A tryptophan lies exposed on a strand of the target, a MoaD/ThiS family protein. With a nearby phenylalanine and valine it forms a hydrophobic patch, bordered by an arginine and by loops rich in asparagine and glutamine. The binder is an 87-residue minibinder that lays two helices across this surface.

Target sequence: MENDRVTTMVEIADQSGHSTLQLTKEETLERVSDSPGAWVFANNQMVQPQQLQNADWGTVGTVRIVPGLVGGA

Starting binder: SNHVDLAALSPAERQAYAKEASERVLRLIDEILDRYAASGRGKRGYEEALRPIPEAAMVLLEALQNGMSFEEMDRRLEEILRRYRAQ

Computed backbone of the complex, before any changes:
């Protein structure tokens, strides 16, 4: 239907493996919310989830979500 | 010599430090993820295969919070990789 939302490449490492997806900001924030303790990188720099929430998705670059497994929060 | 005084850096210098530190850790994380993807392991091998990632991320947090020379950072990352590759 409507497809006017901006997407970026999001790389996710989780229990199912390593995935590369094209996601909107809202979809990405949902994935981050679903992965408590995960580490998030935007354009190869570690960021807090709040920074993603405020980012311009047209310029955010590649987002990476990696697990905060053993020892992580 | 193992320490960078973050308080002495300008905002631009702190941003450059953070970017470089993140890039060094991401290179190690990418190697770990690439090896996991190539291994063909299922969910059961996942936690052992990716255990070094939180360790590397903690080195990055320590650098960003307390200051760490890139030489010391590289030494810590190499030690993590060495332990990861040990059988």
């Amino acid at each position: 239907m409507e497809n006017d939302r901006v997407t970026t490449m999001v790389e996710i490492a989780d229990q199912s493996g390593h995935s590369t997806l094209q996601l909107t900001k809202e979809e990405t924030l949902e994935r981050v919310s679903d992965s408590p303790g995960a580490w998030v990188f935007a354009n190869n720099q570690m960021v807090q989830p709040q920074q993603l929430q405020n980012a311009d998705w047209g310029t955010v670059g590649t987002v990476r979500i990696v697990p905060g497994l053993v020892g992580g929060a | 010599s193992n320490h960078v005084d973050l308080a002495a850096l300008s905002p631009a210098e702190r941003q450059a430090y953070a970017k470089e530190a993140s890039e060094r850790v991401l290179r190690l994380i990418d190697e770990i993820l690439d090896r996991y993807a190539a291994s063909g392991r299922g969910k059961r091998g996942y936690e052992e295969a990716l255990r070094p990632i939180p360790e590397a991320a903690m080195v990055l947090l320590e650098a960003l919070q307390n200051g760490m020379s890139f030489e010391e950072m590289d030494r810590r990352l190499e030690e993590i990789l060495r332990r990861y590759r040990a059988q």

The structures and binding effects described here, however plausible, are computed predictions, and none has been measured.

At the start, the binder's first helix sets Leu26 against the target's Phe41 and forms a salt bridge from Asp30 to the target's Arg64. Its second helix runs from the target's Asp14 and Gln15 to Trp39. Each round mutates the baseline, the best design so far, and is judged against it.

## Round 1: positions 53 and 60

Swap in isoleucine 53 to asparagine and leucine 60 to phenylalanine, and the model expects a weaker binder. In the baseline's second helix, Ile53 rests on the target's Val66, and Leu60 on its Phe41 and Met46. The variant cannot be placed reliably. A polar amide may suit valine poorly, or the ring may be too bulky, but the two effects cannot be separated. Neither mutation is kept.

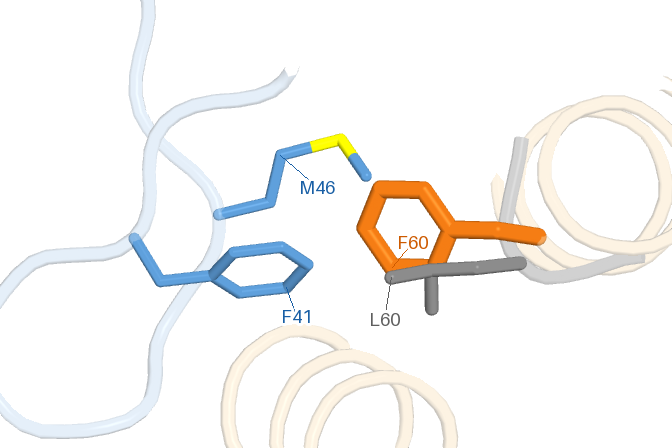
Leucine 60 to phenylalanine, overlaid on the earlier pose, with the old side chain gray, the new one orange and the target's Phe41 and Met46 blue. In every panel, a dashed line is a polar contact in that particular model; the text follows the consensus of the predictions, so the two can differ.

## Round 2: position 54

If proline 54 to isoleucine is introduced, the predicted verdict for binding is impairment. Pro54, in the second helix, lies against the target's loop residue Leu69, and the variant has no dependable docking. Isoleucine is hydrophobic, but its branched side chain may need more room than this loop allows. Proline stays.

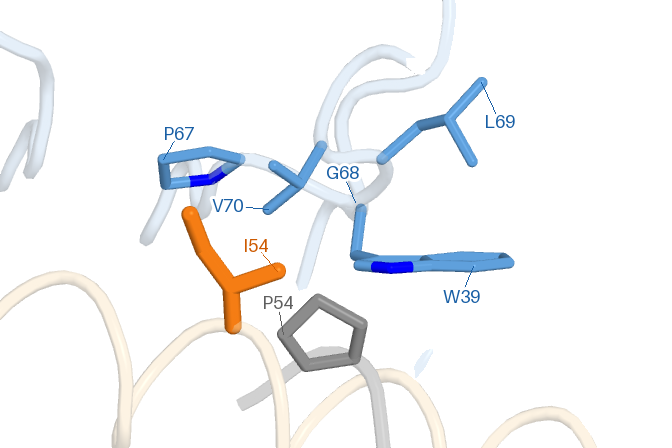
Proline 54 to isoleucine, near the target's Pro67, Gly68 and Leu69.

## Round 3: position 26

Taken on its own, leucine 26 to tryptophan appears to disfavor binding in the model. Leu26 fits against the target's Phe41 and Asn44, whereas the tryptophan variant finds no convincing arrangement. A large, rigid indole probably overfills the space, so leucine is retained.

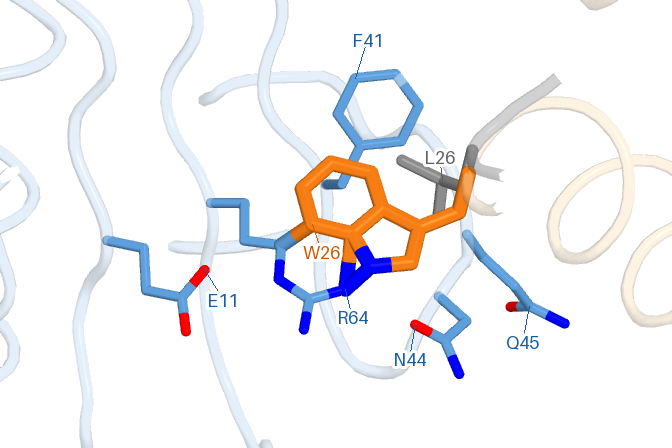
Leucine 26 to tryptophan, among the target's Phe41, Asn44 and Arg64.

## Round 4: position 61

Swap in leucine 61 to phenylalanine and the binder is predicted to end up weaker. Leu61, in the second helix, leans on the target's Trp39. Aromatic rings can stack, but only with suitable spacing and angle, and here the modelled complex becomes uncertain. Leucine presumably fits the indole better, and it stays.

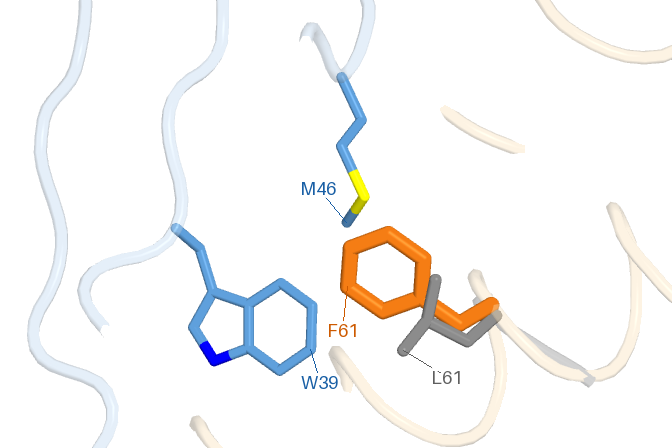
Leucine 61 to phenylalanine, overlaid on the earlier pose beside the target's Trp39 and Met46.

## Round 5: position 36

If tyrosine 36 to arginine is introduced, the computed verdict is impaired binding. Tyr36, in the first helix, only grazes the target's Gln15 and Gly17, yet the variant has no trustworthy placement. Such light contacts do not explain the loss, though the ring might help support the binder's own fold. The baseline holds.

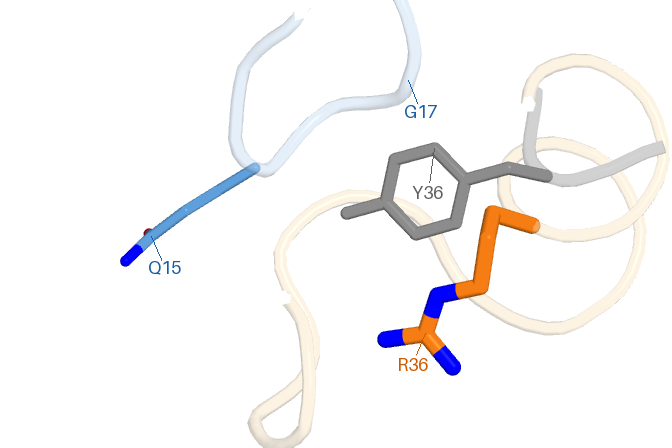
Tyrosine 36 to arginine, near the target's Gln15 and Gly17.

## Round 6: position 50

By itself, leucine 50 to valine appears binding-neutral in the prediction. Neither side chain makes lasting contact with the target from this spot in the second helix, so shortening it likely costs little. With nothing gained, the baseline keeps leucine.

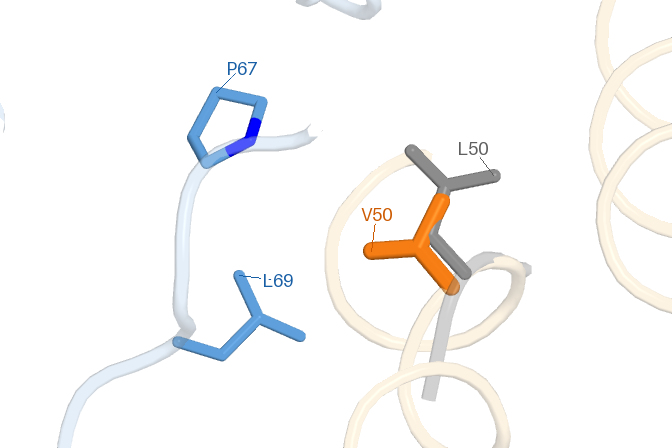
Leucine 50 to valine, with the target's Pro67 and Leu69.

## Round 7: positions 36 and 60

Swap in tyrosine 36 to arginine with leucine 60 to methionine, and the expected result is a weaker binder. Again the model cannot settle on a complex. Flexible methionine might stand in for leucine against the target's Phe41 and Met46, but the arginine was already unfavorable alone, so methionine's own effect remains unknown. Both are dropped.

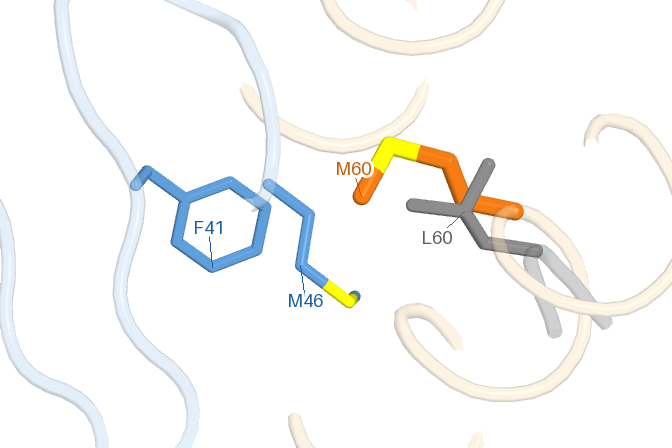
Leucine 60 to methionine, beside the target's Phe41 and Met46.

## Round 8: position 46

If tyrosine 46 to tryptophan is introduced, the predicted verdict for binding is a large improvement. Tyr46, in the second helix, lies against the target's Asp14 and Gln15. Tryptophan keeps those contacts and also reaches Pro67, suggesting that its broader ring bridges the two target loops.

Nearby, the binder's Leu33 now meets Val66, and its Tyr36 touches Ala13 and hydrogen-bonds to the Asp14 backbone, while its Lys43 leaves Gln15. The Trp46 design becomes the baseline.

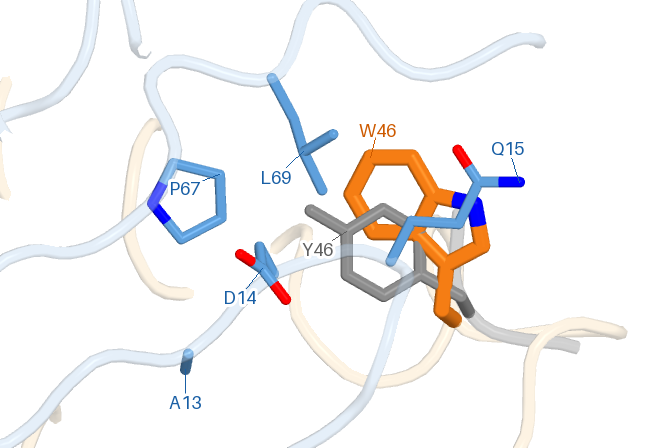
Tyrosine 46 to tryptophan, with the target's Asp14, Gln15 and Pro67.

## Round 9: position 22

Taken alone, serine 22 to isoleucine appears to disfavor predicted binding strongly. In this baseline, Ser22 of the first helix just brushes the target's Asn44, Gln45 and Met46, and the variant yields no credible docking. Serine hydrogen-bonded to the Met46 backbone in the starting design. Isoleucine has no hydroxyl to offer and probably crowds the loop, so serine remains.

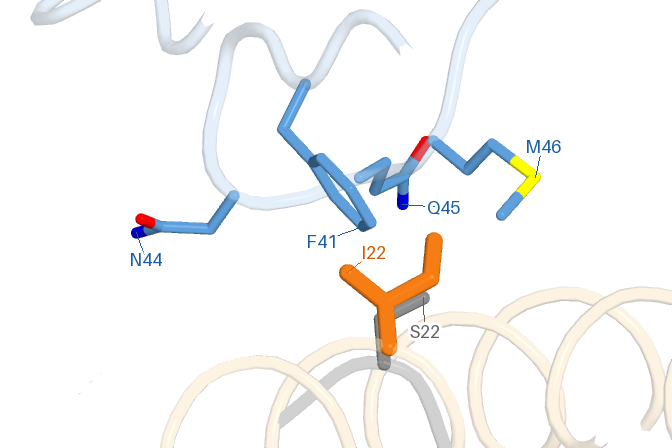
Serine 22 to isoleucine, overlaid on the earlier pose by the target's Asn44, Gln45 and Met46.

## Round 10: position 57

Swap in alanine 57 to glycine and the model expects a stronger binder. Ala57, in the second helix, presses on the target's Trp39, which glycine only skims, and the binder shifts position. Its Lys19 and Ser22 gain hydrogen bonds to the backbones of the target's Asn43 and Met46, respectively, and its Trp46 reaches Ala13. Contacts from binder Ile29 to Phe41, Leu33 to Val66 and Tyr36 to Ala13 disappear.

Glycine usually destabilizes a helix, but removing the methyl group may let the whole binder seat better. Gly57 joins Trp46 in the baseline.

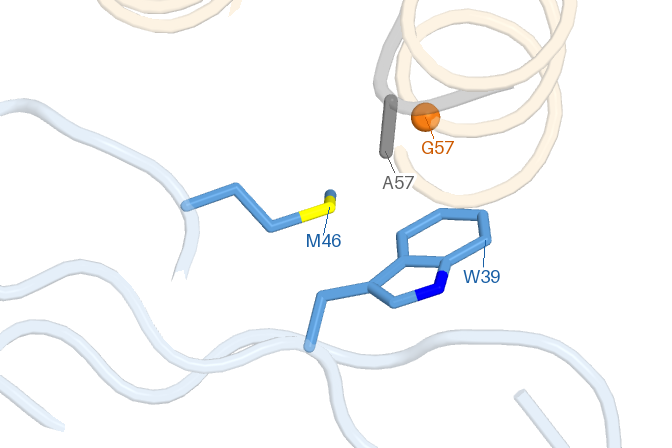
Alanine 57 to glycine, beside the target's Trp39 and Met46.

## Round 11: position 64

If leucine 64 to histidine is introduced, the computed verdict for binding is severe impairment. The binder's Leu64, in the second helix, has only a glancing contact with the target's Met46. Histidine engages it more fully, but the binder's Met58 loses the target's Leu69. A polar ring may sit poorly against methionine, and added contact need not be favorable contact. Leucine is kept.

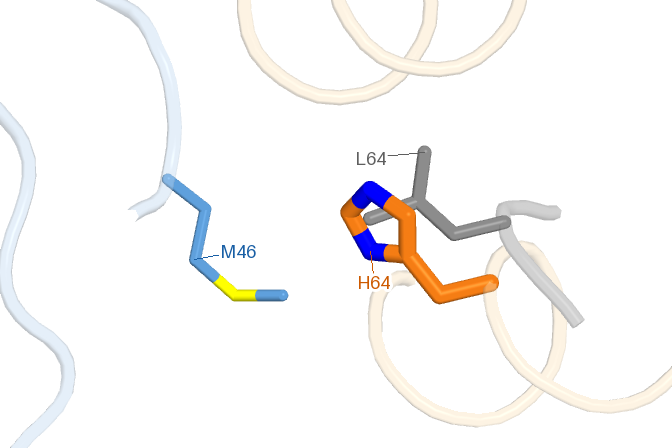
Leucine 64 to histidine, next to the target's Met46.

## Round 12: positions 26 and 61

Taken together, leucine 26 to methionine and leucine 61 to glutamine appear to disfavor binding heavily in the model. The binder's Met26 preserves leucine's contacts with the target's Phe41, Asn44 and Arg64. Its Gln61 mostly loses touch with Trp39, and its Lys19 no longer bonds to Asn43. Losing hydrophobic cover on the indole is a plausible cause, although neither mutation is tested alone. Both leucines stay.

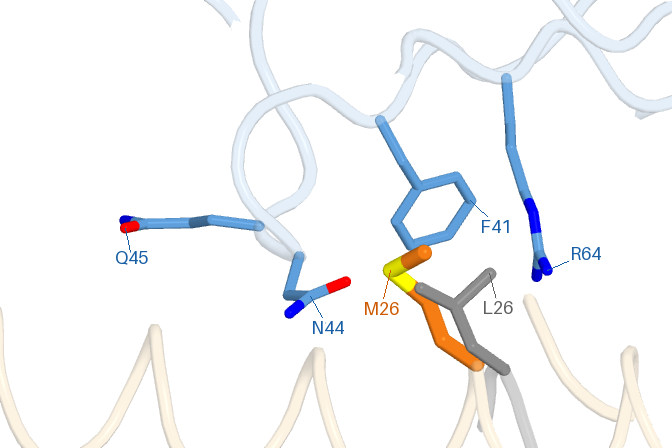
Leucine 26 to methionine, with the target's Phe41, Asn44 and Arg64.

## Round 13: position 19

Swap in lysine 19 to tyrosine and the binder is predicted to end up much weaker. From the first helix, Lys19 lies along the target's Gln45 and hydrogen-bonds to its Asn43 backbone. Tyrosine rests on Asn44 instead, and the binder moves. Its Ser22 loses Gln45 and the bond to Met46, and its Trp46 loses a backbone bond to Asp14.

New contacts from binder Leu33 to Ala13, and from Tyr36 to the target's Gln15 and Gly17, evidently fail to compensate. Lysine seems to anchor this end of the helix, and it is retained.

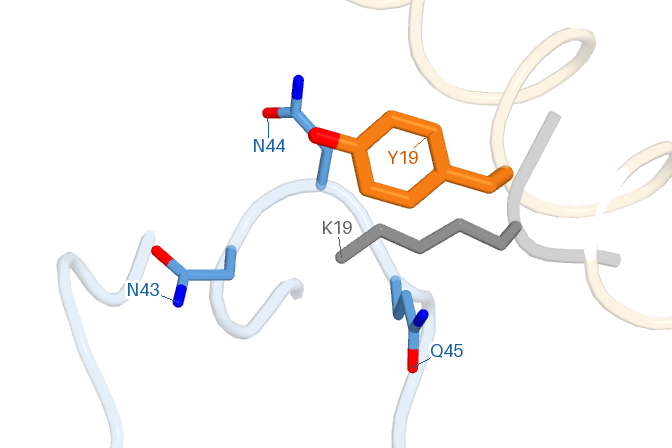
Lysine 19 to tyrosine, at the target's Asn43, Asn44 and Gln45.

## Round 14: position 61

If leucine 61 to tyrosine is introduced, the expected verdict for binding is impairment. Tyrosine contacts the target's Trp39 just as leucine does, so contacts alone do not explain the drop. Together with the phenylalanine result, it suggests that a compact aliphatic group suits this space better than a flat ring. Leu61 remains.

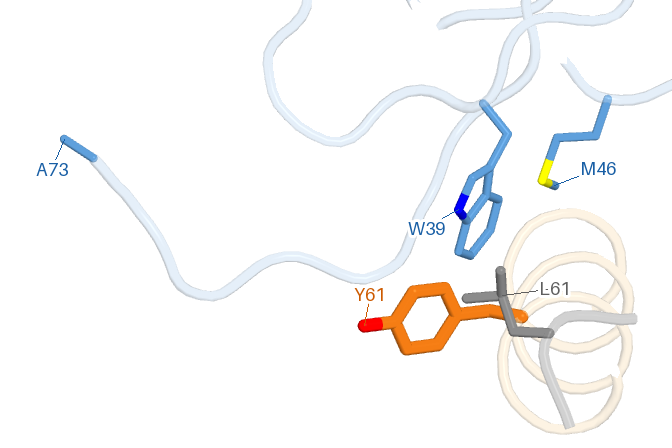
Leucine 61 to tyrosine, against the target's Trp39.

## Round 15: position 23

On its own, glutamate 23 to asparagine appears to disfavor binding in the prediction. Either residue, on the first helix, only brushes the target's Asn44, leaving the loss unexplained by contacts. Glutamate's charge or its greater helix propensity could matter. The mutation is discarded.

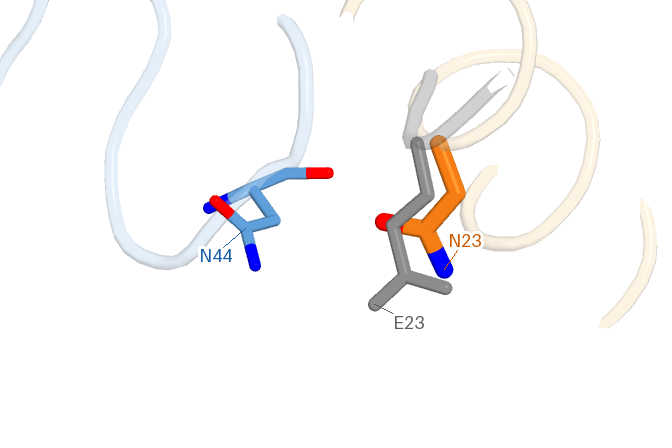
Glutamate 23 to asparagine, near the target's Asn44.

## Round 16: positions 46 and 53

Swap in tryptophan 46 to asparagine and isoleucine 53 to valine, and the model expects a far weaker binder. The baseline's Trp46 covers the target's Ala13, Asp14, Gly17 and His18 and hydrogen-bonds to the Asp14 backbone, while asparagine merely grazes Gln15. The binder's Val53 keeps isoleucine's contacts with Val66 and Pro67.

Elsewhere, binder Ile29 gains Phe41 and Tyr36 gains Gly17, but Lys19 loses its Asn43 bond and Leu50 leaves the target's Gln15. The missing indole is the likelier cause, though this pairing cannot prove it. Neither mutation is carried forward.

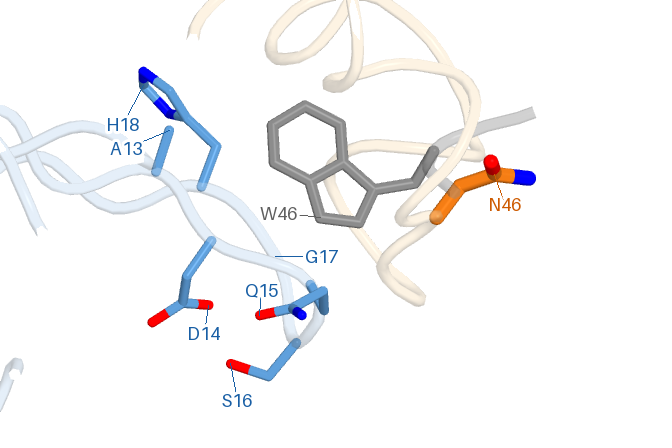
Tryptophan 46 to asparagine, along the target's Ala13 to His18.

## Round 17: position 19

If lysine 19 to threonine is introduced, the modelled verdict for binding is impairment. Threonine hydrogen-bonds to the target's Gln45 but gives up lysine's bond to the Asn43 backbone. Tyrosine lost that bond too, which suggests that a long, flexible donor is what reaches it. Lysine stays.

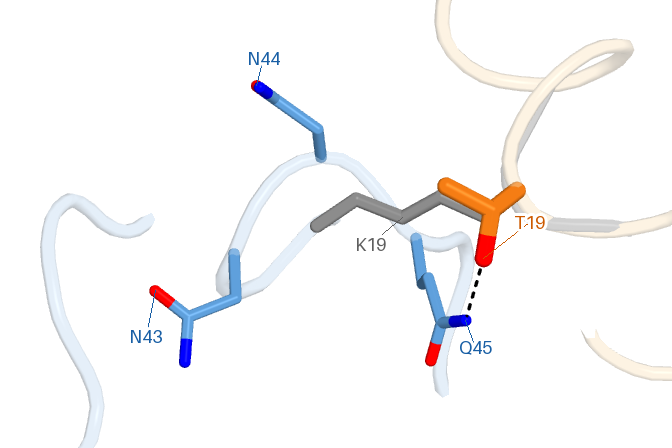
Lysine 19 to threonine, with the target's Asn43 and Gln45.

## Round 18: position 23

Taken on its own, glutamate 23 to tyrosine appears to weaken predicted binding. Contact with the target's Asn44 remains faint. The binder's Ile29 gains Phe41, and its Tyr36 gains Ala13 and a bond to the Asp14 backbone. However, its Lys19 and Ser22 lose their backbone hydrogen bonds, and its Trp46 leaves Ala13. Both replacements tried here remove a negative charge, so glutamate may help indirectly. It is kept.

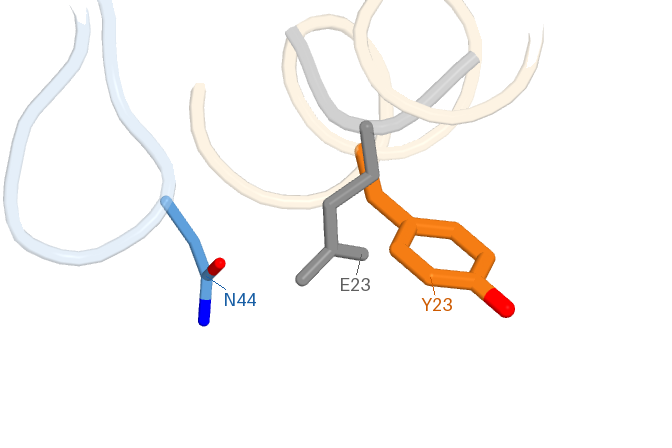
Glutamate 23 to tyrosine, near the target's Asn44.

## Round 19: positions 29 and 54

Swap in isoleucine 29 to methionine and proline 54 to serine, and the binder is predicted to end up stronger. Ile29, in the first helix, hardly reaches the target's Arg64 and Val66, whereas the longer methionine spreads across Trp39, Phe41 and Val66. The binder's Pro54 now lies against Pro67 and Gly68. Serine instead contacts Leu69 and hydrogen-bonds to its backbone, something the isoleucine side chain tried earlier cannot do.

The binder's Leu33 gains Ala13, and its Tyr36 contacts the target's Gln15 and bonds to its backbone, while Trp46 gives up Ala13, Gly17 and the Asp14 bond. Either mutation could account for the gain, and both enter the baseline.

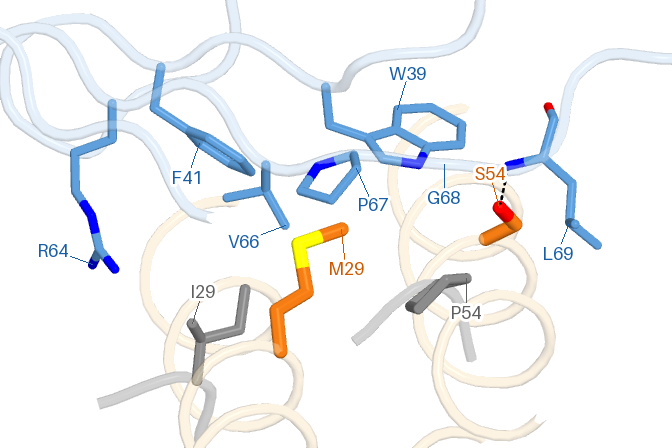
Isoleucine 29 to methionine and proline 54 to serine, with the target's Trp39, Phe41, Val66 and Leu69.

## What the target wants

The best design overall carries Met29, Trp46, Ser54 and Gly57. It is predicted to bind far better than the starting design, with a confidently modelled interface.

Final binder: SNHVDLAALSPAERQAYAKEASERVLRLMDEILDRYAASGRGKRGWEEALRPISEAGMVLLEALQNGMSFEEMDRRLEEILRRYRAQ

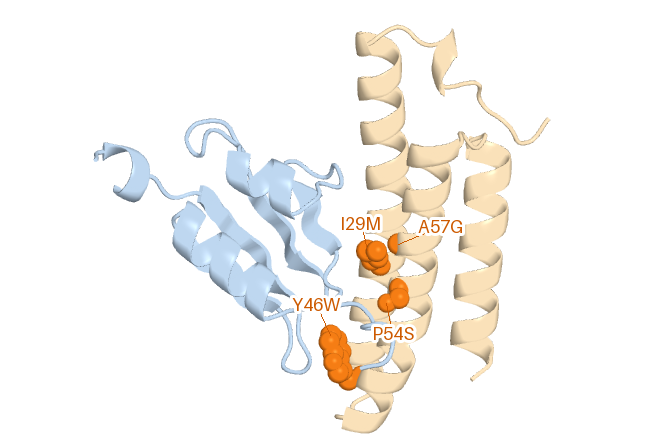
The final complex, with the target pale blue, the binder pale orange and side chains that differ from the start as orange spheres.

The predictions favor aliphatic cover for the target's hydrophobic patch: binder Leu26 on Phe41, Met29 across Trp39, Phe41 and Val66, Met58 and Leu61 on Trp39, and Leu60 on Met46. They prefer glycine to alanine at binder position 57, and a broad tryptophan at 46, where the target's Asp14, Gln15 and Pro67 meet it.

Around the rim, the favored design uses hydrogen-bond donors to meet the target's backbone: long Lys19 at Asn43, small Ser22 at Met46, Tyr36 at Gln15 and Ser54 at Leu69. The binder's own Gln15 bonds to the target's Gln45, and its Asp30 pairs with Arg64. Met29 and Ser54 are supported only as a pair, and some of these contacts are never tested by mutation.

The predictions disfavor tryptophan at binder position 26, aromatic rings at 61, isoleucine at 22 or 54, histidine at 64, arginine at 36, and the replacements tried for Lys19 and Glu23. Overall, they reward close hydrophobic fit at the center and well-placed hydrogen bonds along the loops, with extra bulk only where there is room for it.